How does an antibody grip a surface where greasy methionines and glycines, which offer little but backbone, lie among histidines and charged side chains? It must cover the nonpolar parts without leaving polar groups stranded away from water. This site on the cell shape determination protein CcmA, from Gammaproteobacteria, poses that problem for an antibody Fv.

Target sequence: MSIEHGKIEGDIEITSEFKMHGMFTGNVTVKQGGHLILHGMAAKSLTVEPGAVVEVPGMVTGNVVNNGGTLHIAGTVSGQVIENSGETNISENAALG

Starting Fv: VH: QVQLVQSGAEVKKPGASVKLSCKASGYTFTDYLMHWVRQAPGQSLEWLGWIFPDRGVTQYSQKFQDRVTITRDTSARTSYMELSSLRSGDTAVYFCARENFDVSHGALDYWGKGTLVTVSS VL: DIQMTQSPDSLAVSLGERATINCKSSQSLDSPSGDDSFLAWYQQKPGQPPKVLIYWGSNRASGVPDRFSASGSGTDFTLTISSLQAADVAVYYCHQYLSYPWTFGQGTKVEIK

Every structure and outcome here is a computed prediction, untested by experiment. Binder residues carry H: or L: for the heavy or light chain, target residues have no prefix, and numbering is sequential along each chain. Each candidate is compared with the template, the best design so far.

Candidate 1. L:Ser33, in CDR-L1, only grazes Glu55. Does aspartate in its place weaken or strengthen binding to the target?

Result: It greatly strengthens predicted binding. L:Asp33 forms a salt bridge with Lys19 and rests against Ile37, while H:His105 gains a backbone hydrogen bond with His21. Pairing with the lysine's charge, which serine cannot do, is the likely benefit. This becomes the template.

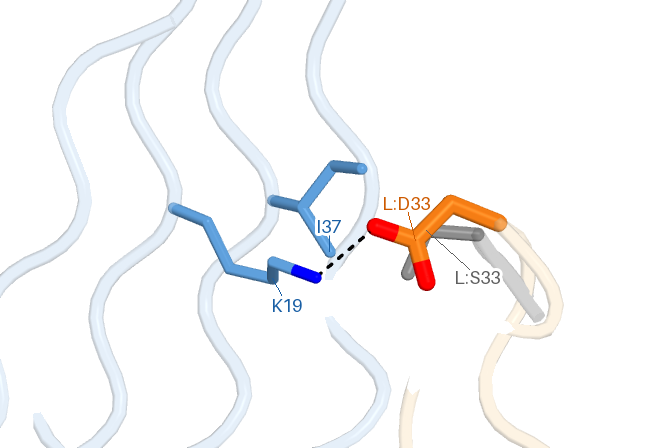
Aspartate (orange) in place of L:Ser33 (gray, overlaid on the new pose), with target residues Lys19 and Ile37 in blue. Each close-up shows one of several predicted models, with close polar atoms joined by dashes; the text goes by what most predictions agree on, which may be fewer bonds.

Candidate 2. H:Val103, in CDR-H3, brushes His5. Is complex formation favoured or disfavoured by aspartate in its place?

Result: Strongly disfavoured, by prediction. The aspartate also only brushes His5, and H:His105 loses its backbone bond with His21 and its contact with Gly40. A charge without a partner may unsettle the loop.

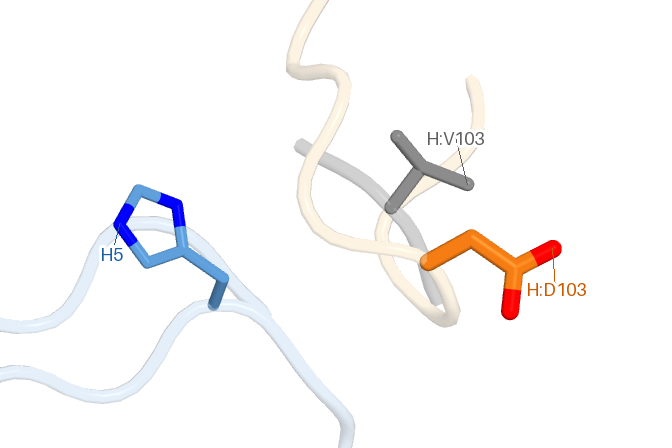
Aspartate in place of H:Val103, beside His5.

Candidate 3. H:Arg55, in CDR-H2, lies against Thr61 and hydrogen bonds to its backbone and side chain. What happens to binding with asparagine in its place?

Result: Modelled binding deteriorates. Asparagine scarcely reaches Ala43 and Thr61, and contacts from H:Phe52 to Thr61 and H:Val57 to Ser78 disappear. In this template, it seems too short to replace arginine's bonds.

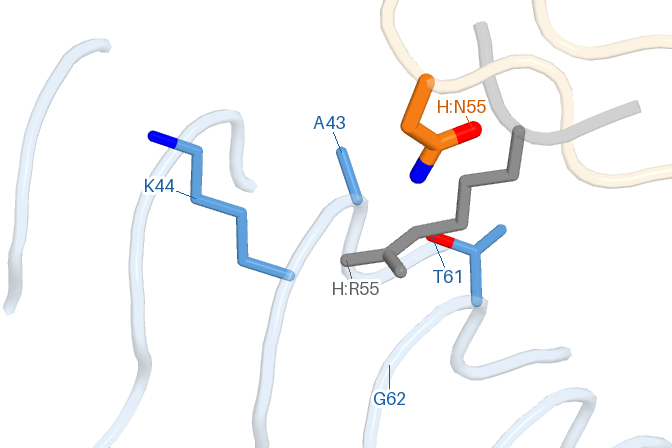
Asparagine in place of H:Arg55, with Ala43, Lys44, Thr61 and Gly62.

Candidate 4. H:Asp102, in CDR-H3, skims His5, Gly6 and Lys7. Is the variant with tyrosine in its place a weaker or stronger partner for the target?

Result: Stronger, the prediction suggests. Tyrosine settles on Gly6, Gly22 and Met23, while H:Leu33 gains contact with Met41 and H:Phe52 with Met23. Exposed glycine backbone and methionine plausibly suit a flat ring better than a carboxylate. Although H:Arg55 and H:His105 each lose a hydrogen bond to target backbone, this becomes the template.

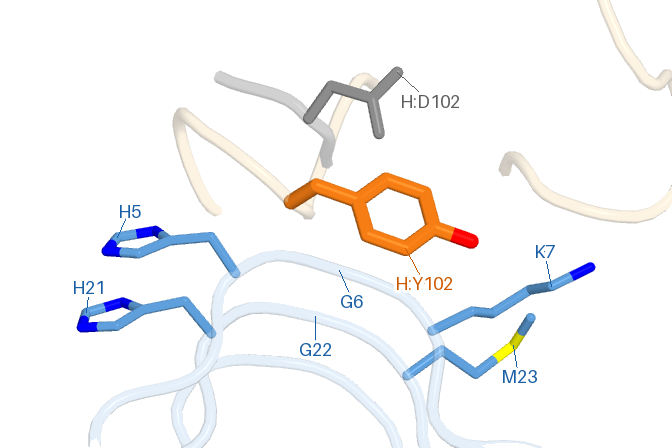
Tyrosine in place of H:Asp102, old binder overlaid, near Gly6, Lys7, Gly22 and Met23.

Candidate 5. H:Val103 now has no lasting target contact. Does aspartate in its place weaken or strengthen binding?

Result: It weakens computed binding. The aspartate finds no partner, and H:His105 loses its packing against His39, again suggesting an indirect cost through the loop.

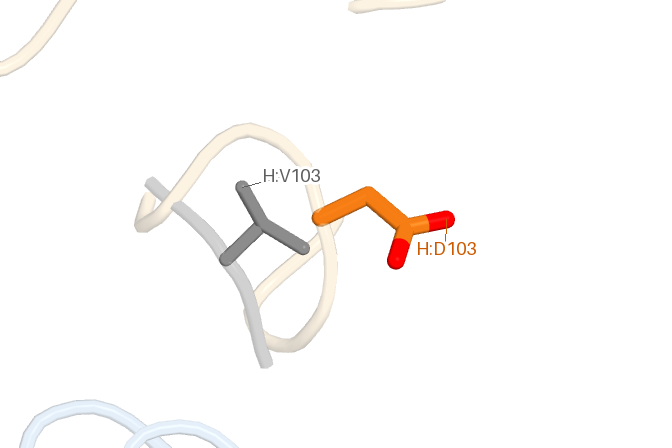
Aspartate in place of H:Val103, old binder overlaid, with no target residue close enough to show.

Candidate 6. H:Asp31, in CDR-H1, lies against Lys7 and forms a salt bridge with it. Is complex formation favoured or disfavoured by tyrosine in its place?

Result: Heavily disfavoured in the model. Tyrosine makes only glancing contact with Lys7 and Met23. The lost charge pair is the likely cause, and gains elsewhere, including a bridge from L:Asp35 to Lys19, do not compensate.

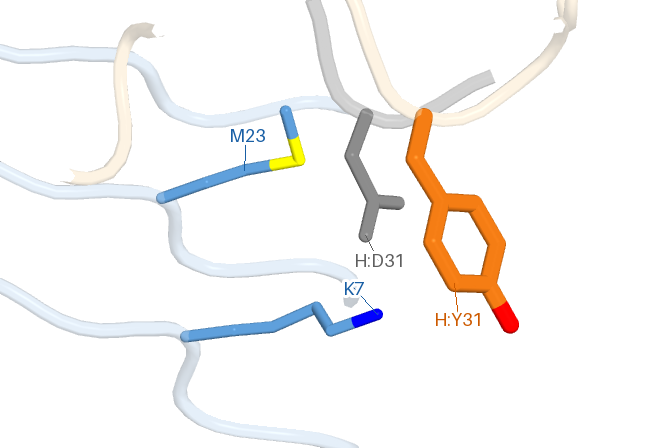
Tyrosine in place of H:Asp31, with Lys7 and Met23.

Candidate 7. H:Trp50, in CDR-H2, covers Met59, and H:Phe101, in CDR-H3, covers Met23 and Met41. What happens to binding with leucine in place of H:Trp50 and asparagine in place of H:Phe101?

Result: Binding is expected to deteriorate sharply. Leucine still meets Met59, but asparagine hardly engages Met23 or Met41, and L:Tyr100 loses its hydrogen bond to Thr76. A small amide is probably a poor cover for methionines, though the two mutations cannot be judged separately.

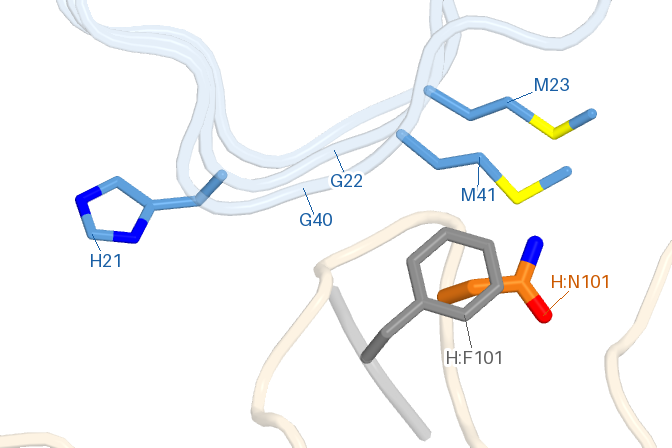
Asparagine in place of H:Phe101, with His21, Gly22, Met23, Gly40 and Met41.

Candidate 8. H:Arg55 now rests on Ala43 and hydrogen bonds to that residue's backbone and to Thr61. Is the variant with asparagine in its place a weaker or stronger partner?

Result: Stronger, as modelled, and it becomes the template. Asparagine keeps a hydrogen bond to Thr61, although H:Phe52 loses contact there. The same mutation made no such bond in candidate 3, so H:Tyr102 may have shifted the fit enough for a shorter side chain to serve.

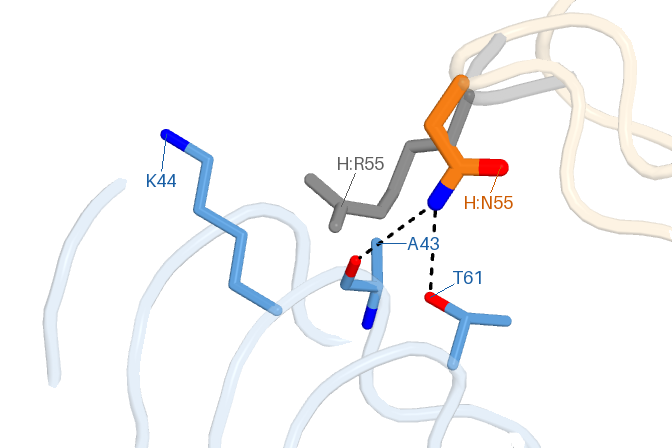
Asparagine in place of H:Arg55, with Ala43, Lys44 and Thr61.

Candidate 9. L:Gly34, in CDR-L1, makes no consistent target contact. Does leucine in its place weaken or strengthen binding?

Result: It greatly weakens predicted binding. Leucine gains contact with His39, so the contacts do not explain the drop. The loop may need a backbone shape that glycine adopts more easily.

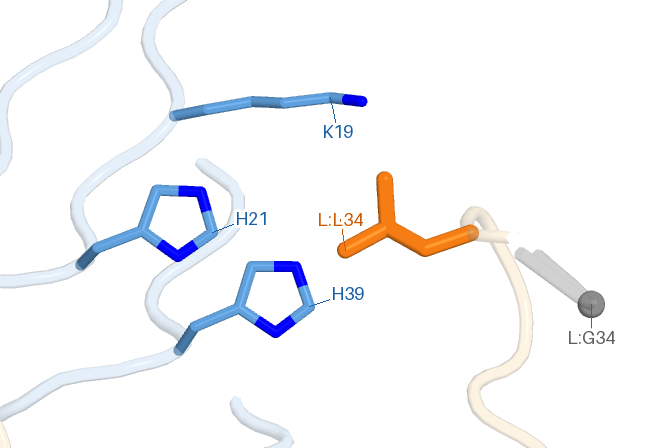
Leucine in place of L:Gly34, old binder overlaid, with Lys19, His21 and His39.

Candidate 10. H:His105, in CDR-H3, nestles against His21 and His39 and hydrogen bonds to His21. Is complex formation favoured or disfavoured by phenylalanine in its place?

Result: Disfavoured, by prediction. Phenylalanine merely grazes His39 and Pro57. Its ring lacks histidine's hydrogen-bonding nitrogens, which this polar patch appears to need.

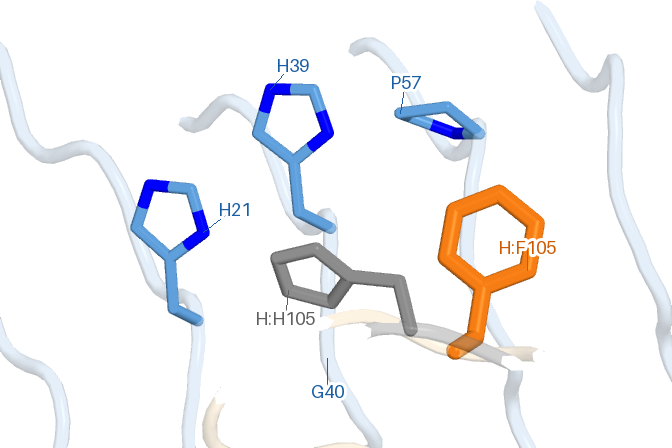
Phenylalanine in place of H:His105, with His21, His39, Gly40 and Pro57.

Candidate 11. In the template, H:His105 still holds His21 and His39, and L:Gly34 has no regular partner. What happens to binding with both phenylalanine in place of H:His105 and leucine in place of L:Gly34?

Result: Computed binding deteriorates severely. Phenylalanine only brushes His39, and leucine makes no lasting contact. Each mutation is unfavourable alone, and neither rescues the other.

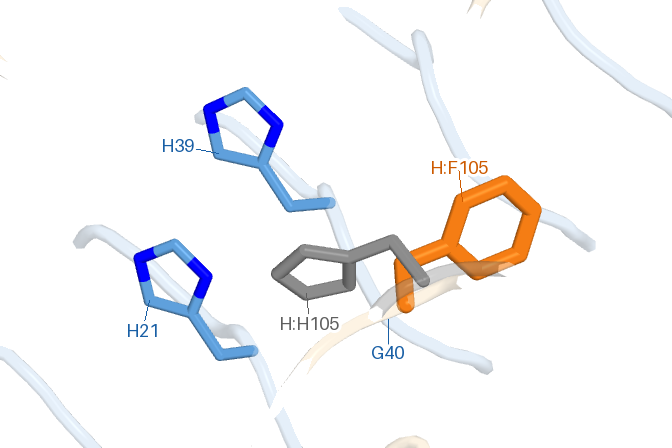
Phenylalanine in place of H:His105, with His21, His39 and Gly40.

Candidate 12. H:Phe101 covers Met23 and Met41, while H:Tyr102 lies over Gly6, Gly22 and Met23. With isoleucine in place of H:Phe101 and histidine in place of H:Tyr102, is the variant a weaker or stronger partner?

Result: Much weaker, the model suggests. Isoleucine contacts Met23, Gly40 and Met41, and histidine meets Lys7 and Met23 and forms a backbone hydrogen bond with Gly6. However, H:His105 lets go of His21. The larger rings may help position the whole loop, but neither mutation can be singled out.

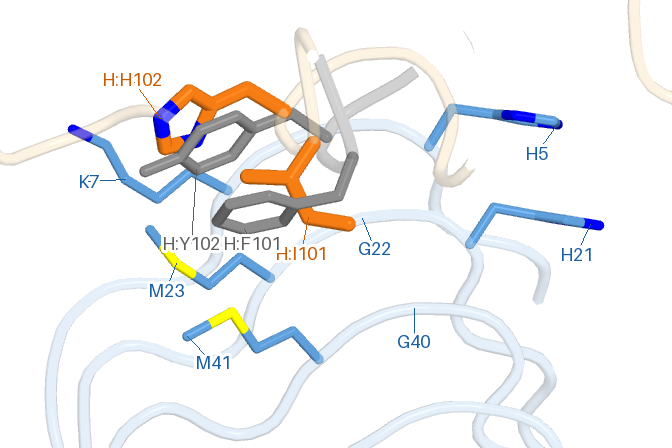
Isoleucine in place of H:Phe101 and histidine in place of H:Tyr102, old binder overlaid, near Lys7, His21, Met23 and Met41.

Candidate 13. H:Val103 still lacks a stable target contact in the template carrying H:Asn55. Does aspartate in place of this valine weaken or strengthen binding?

Result: It markedly weakens modelled binding. Aspartate remains unpaired, H:Tyr102 leaves Gly22, and H:His105 loses its bond to His21 and its contact with His39. The harm again seems to pass through neighbouring residues.

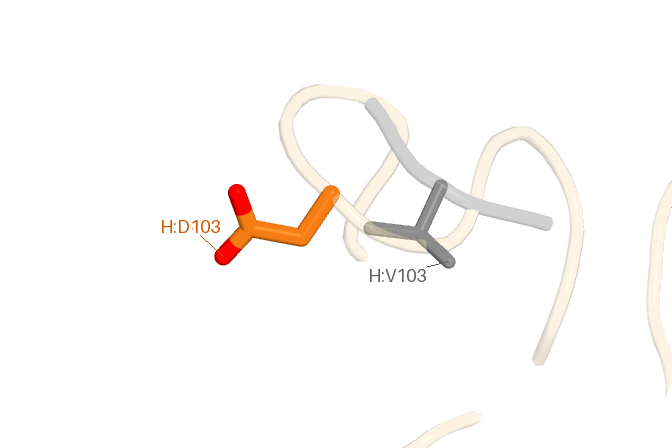
Aspartate in place of H:Val103, with no target residue near enough to draw.

Candidate 14. H:Leu33, in CDR-H1, sits against Met41 and Met59, while H:Val57, in CDR-H2, skims Thr61 and Ser78. Is complex formation favoured or disfavoured by phenylalanine in place of H:Leu33 with aspartate in place of H:Val57?

Result: Strongly disfavoured in the prediction, which yields no reliable arrangement from which to read contacts. Crowding by the ring or burial of the new charge could be responsible, but both are conjecture.

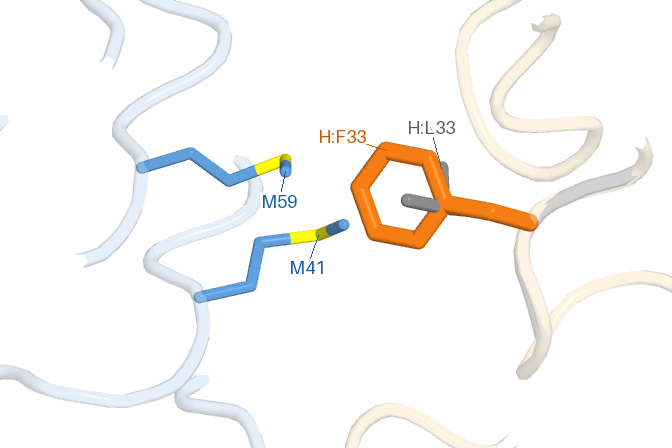
Phenylalanine in place of H:Leu33, laid onto the template's pose, with Met41 and Met59.

Candidate 15. L:Asp36 and L:Phe38, in CDR-L1, have no persistent target contacts in the template. What happens to binding with glutamate in place of L:Asp36 and tyrosine in place of L:Phe38?

Result: Binding is expected to improve, and both mutations are kept. Glutamate has no regular partner and tyrosine only grazes His39 and Pro57, but new hydrogen bonds join L:Gln27 to Asn93 and L:Asp33 to His39. The pair may reseat the loop, with the share of each unknown.

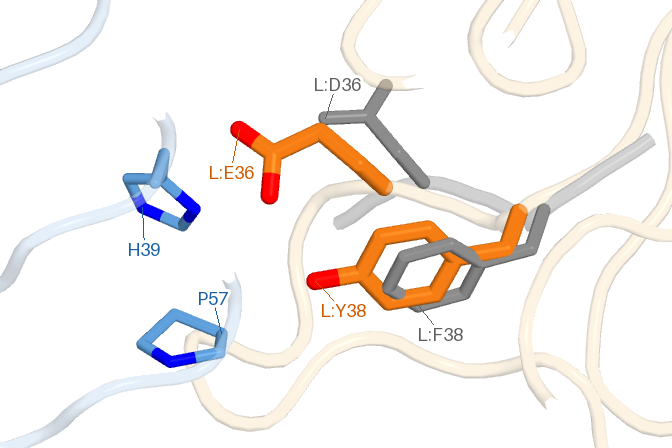
Glutamate in place of L:Asp36 and tyrosine in place of L:Phe38, with His39 and Pro57.

Candidate 16. H:His105 retains its hydrogen bond to His21 and lies against both His21 and His39. Is the variant with phenylalanine in its place now a weaker or stronger partner?

Result: Far weaker, as computed. The ring contacts His39 and Gly58 but not His21, and the bond from L:Gln27 to Asn93 disappears. Nonpolar contact apparently cannot replace histidine's hydrogen bond.

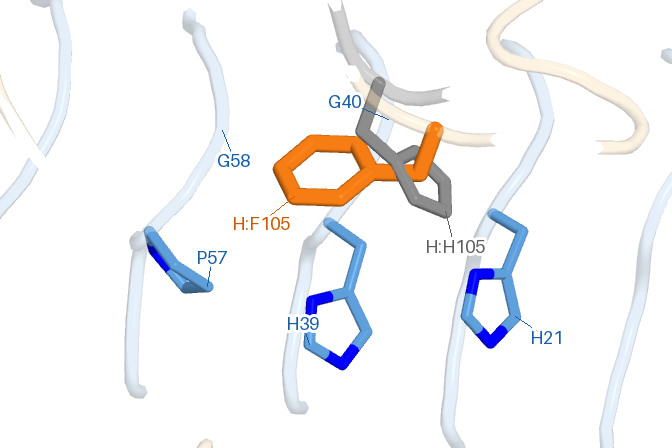
Phenylalanine in place of H:His105, with His21, His39, Gly40, Pro57 and Gly58.

The best design is candidate 15, which has a confidently modelled interface and is predicted to bind far better than the starting Fv. It carries the new residues H:Asn55, H:Tyr102, L:Asp33, L:Glu36 and L:Tyr38.

Final Fv: VH: QVQLVQSGAEVKKPGASVKLSCKASGYTFTDYLMHWVRQAPGQSLEWLGWIFPDNGVTQYSQKFQDRVTITRDTSARTSYMELSSLRSGDTAVYFCARENFYVSHGALDYWGKGTLVTVSS VL: DIQMTQSPDSLAVSLGERATINCKSSQSLDSPDGDESYLAWYQQKPGQPPKVLIYWGSNRASGVPDRFSASGSGTDFTLTISSLQAADVAVYYCHQYLSYPWTFGQGTKVEIK

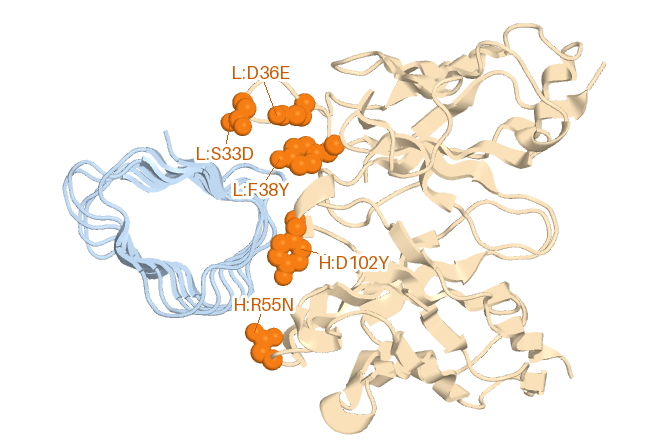
The whole final complex, with the target pale blue, the binder pale orange and side chains that differ from the start as orange spheres.

The predictions favour a nonpolar centre with well-matched polar partners around it. H:Leu33, H:Trp50, H:Phe52 and H:Phe101 together cover Met23, Met41 and Met59, and an aromatic ring at H:102 lies over Gly6 and Gly22. Carboxylates at H:31 and L:33 pair with Lys7 and Lys19. Histidine at H:105 bonds to His21, while L:Tyr100 and L:Gln27 bond to Thr76 and Asn93. Position H:55 needs a hydrogen bond to Thr61, with asparagine preferred to arginine only once H:Tyr102 is present.

The same predictions argue against aspartate at H:103 and leucine at L:34, even though the original residues hardly meet the target. They also discourage trading H:Asp31 or H:His105 for a less polar ring. Less certainly, because those mutations come in pairs, they discourage shrinking the central aromatics, enlarging H:Leu33 or placing a negative charge at H:57.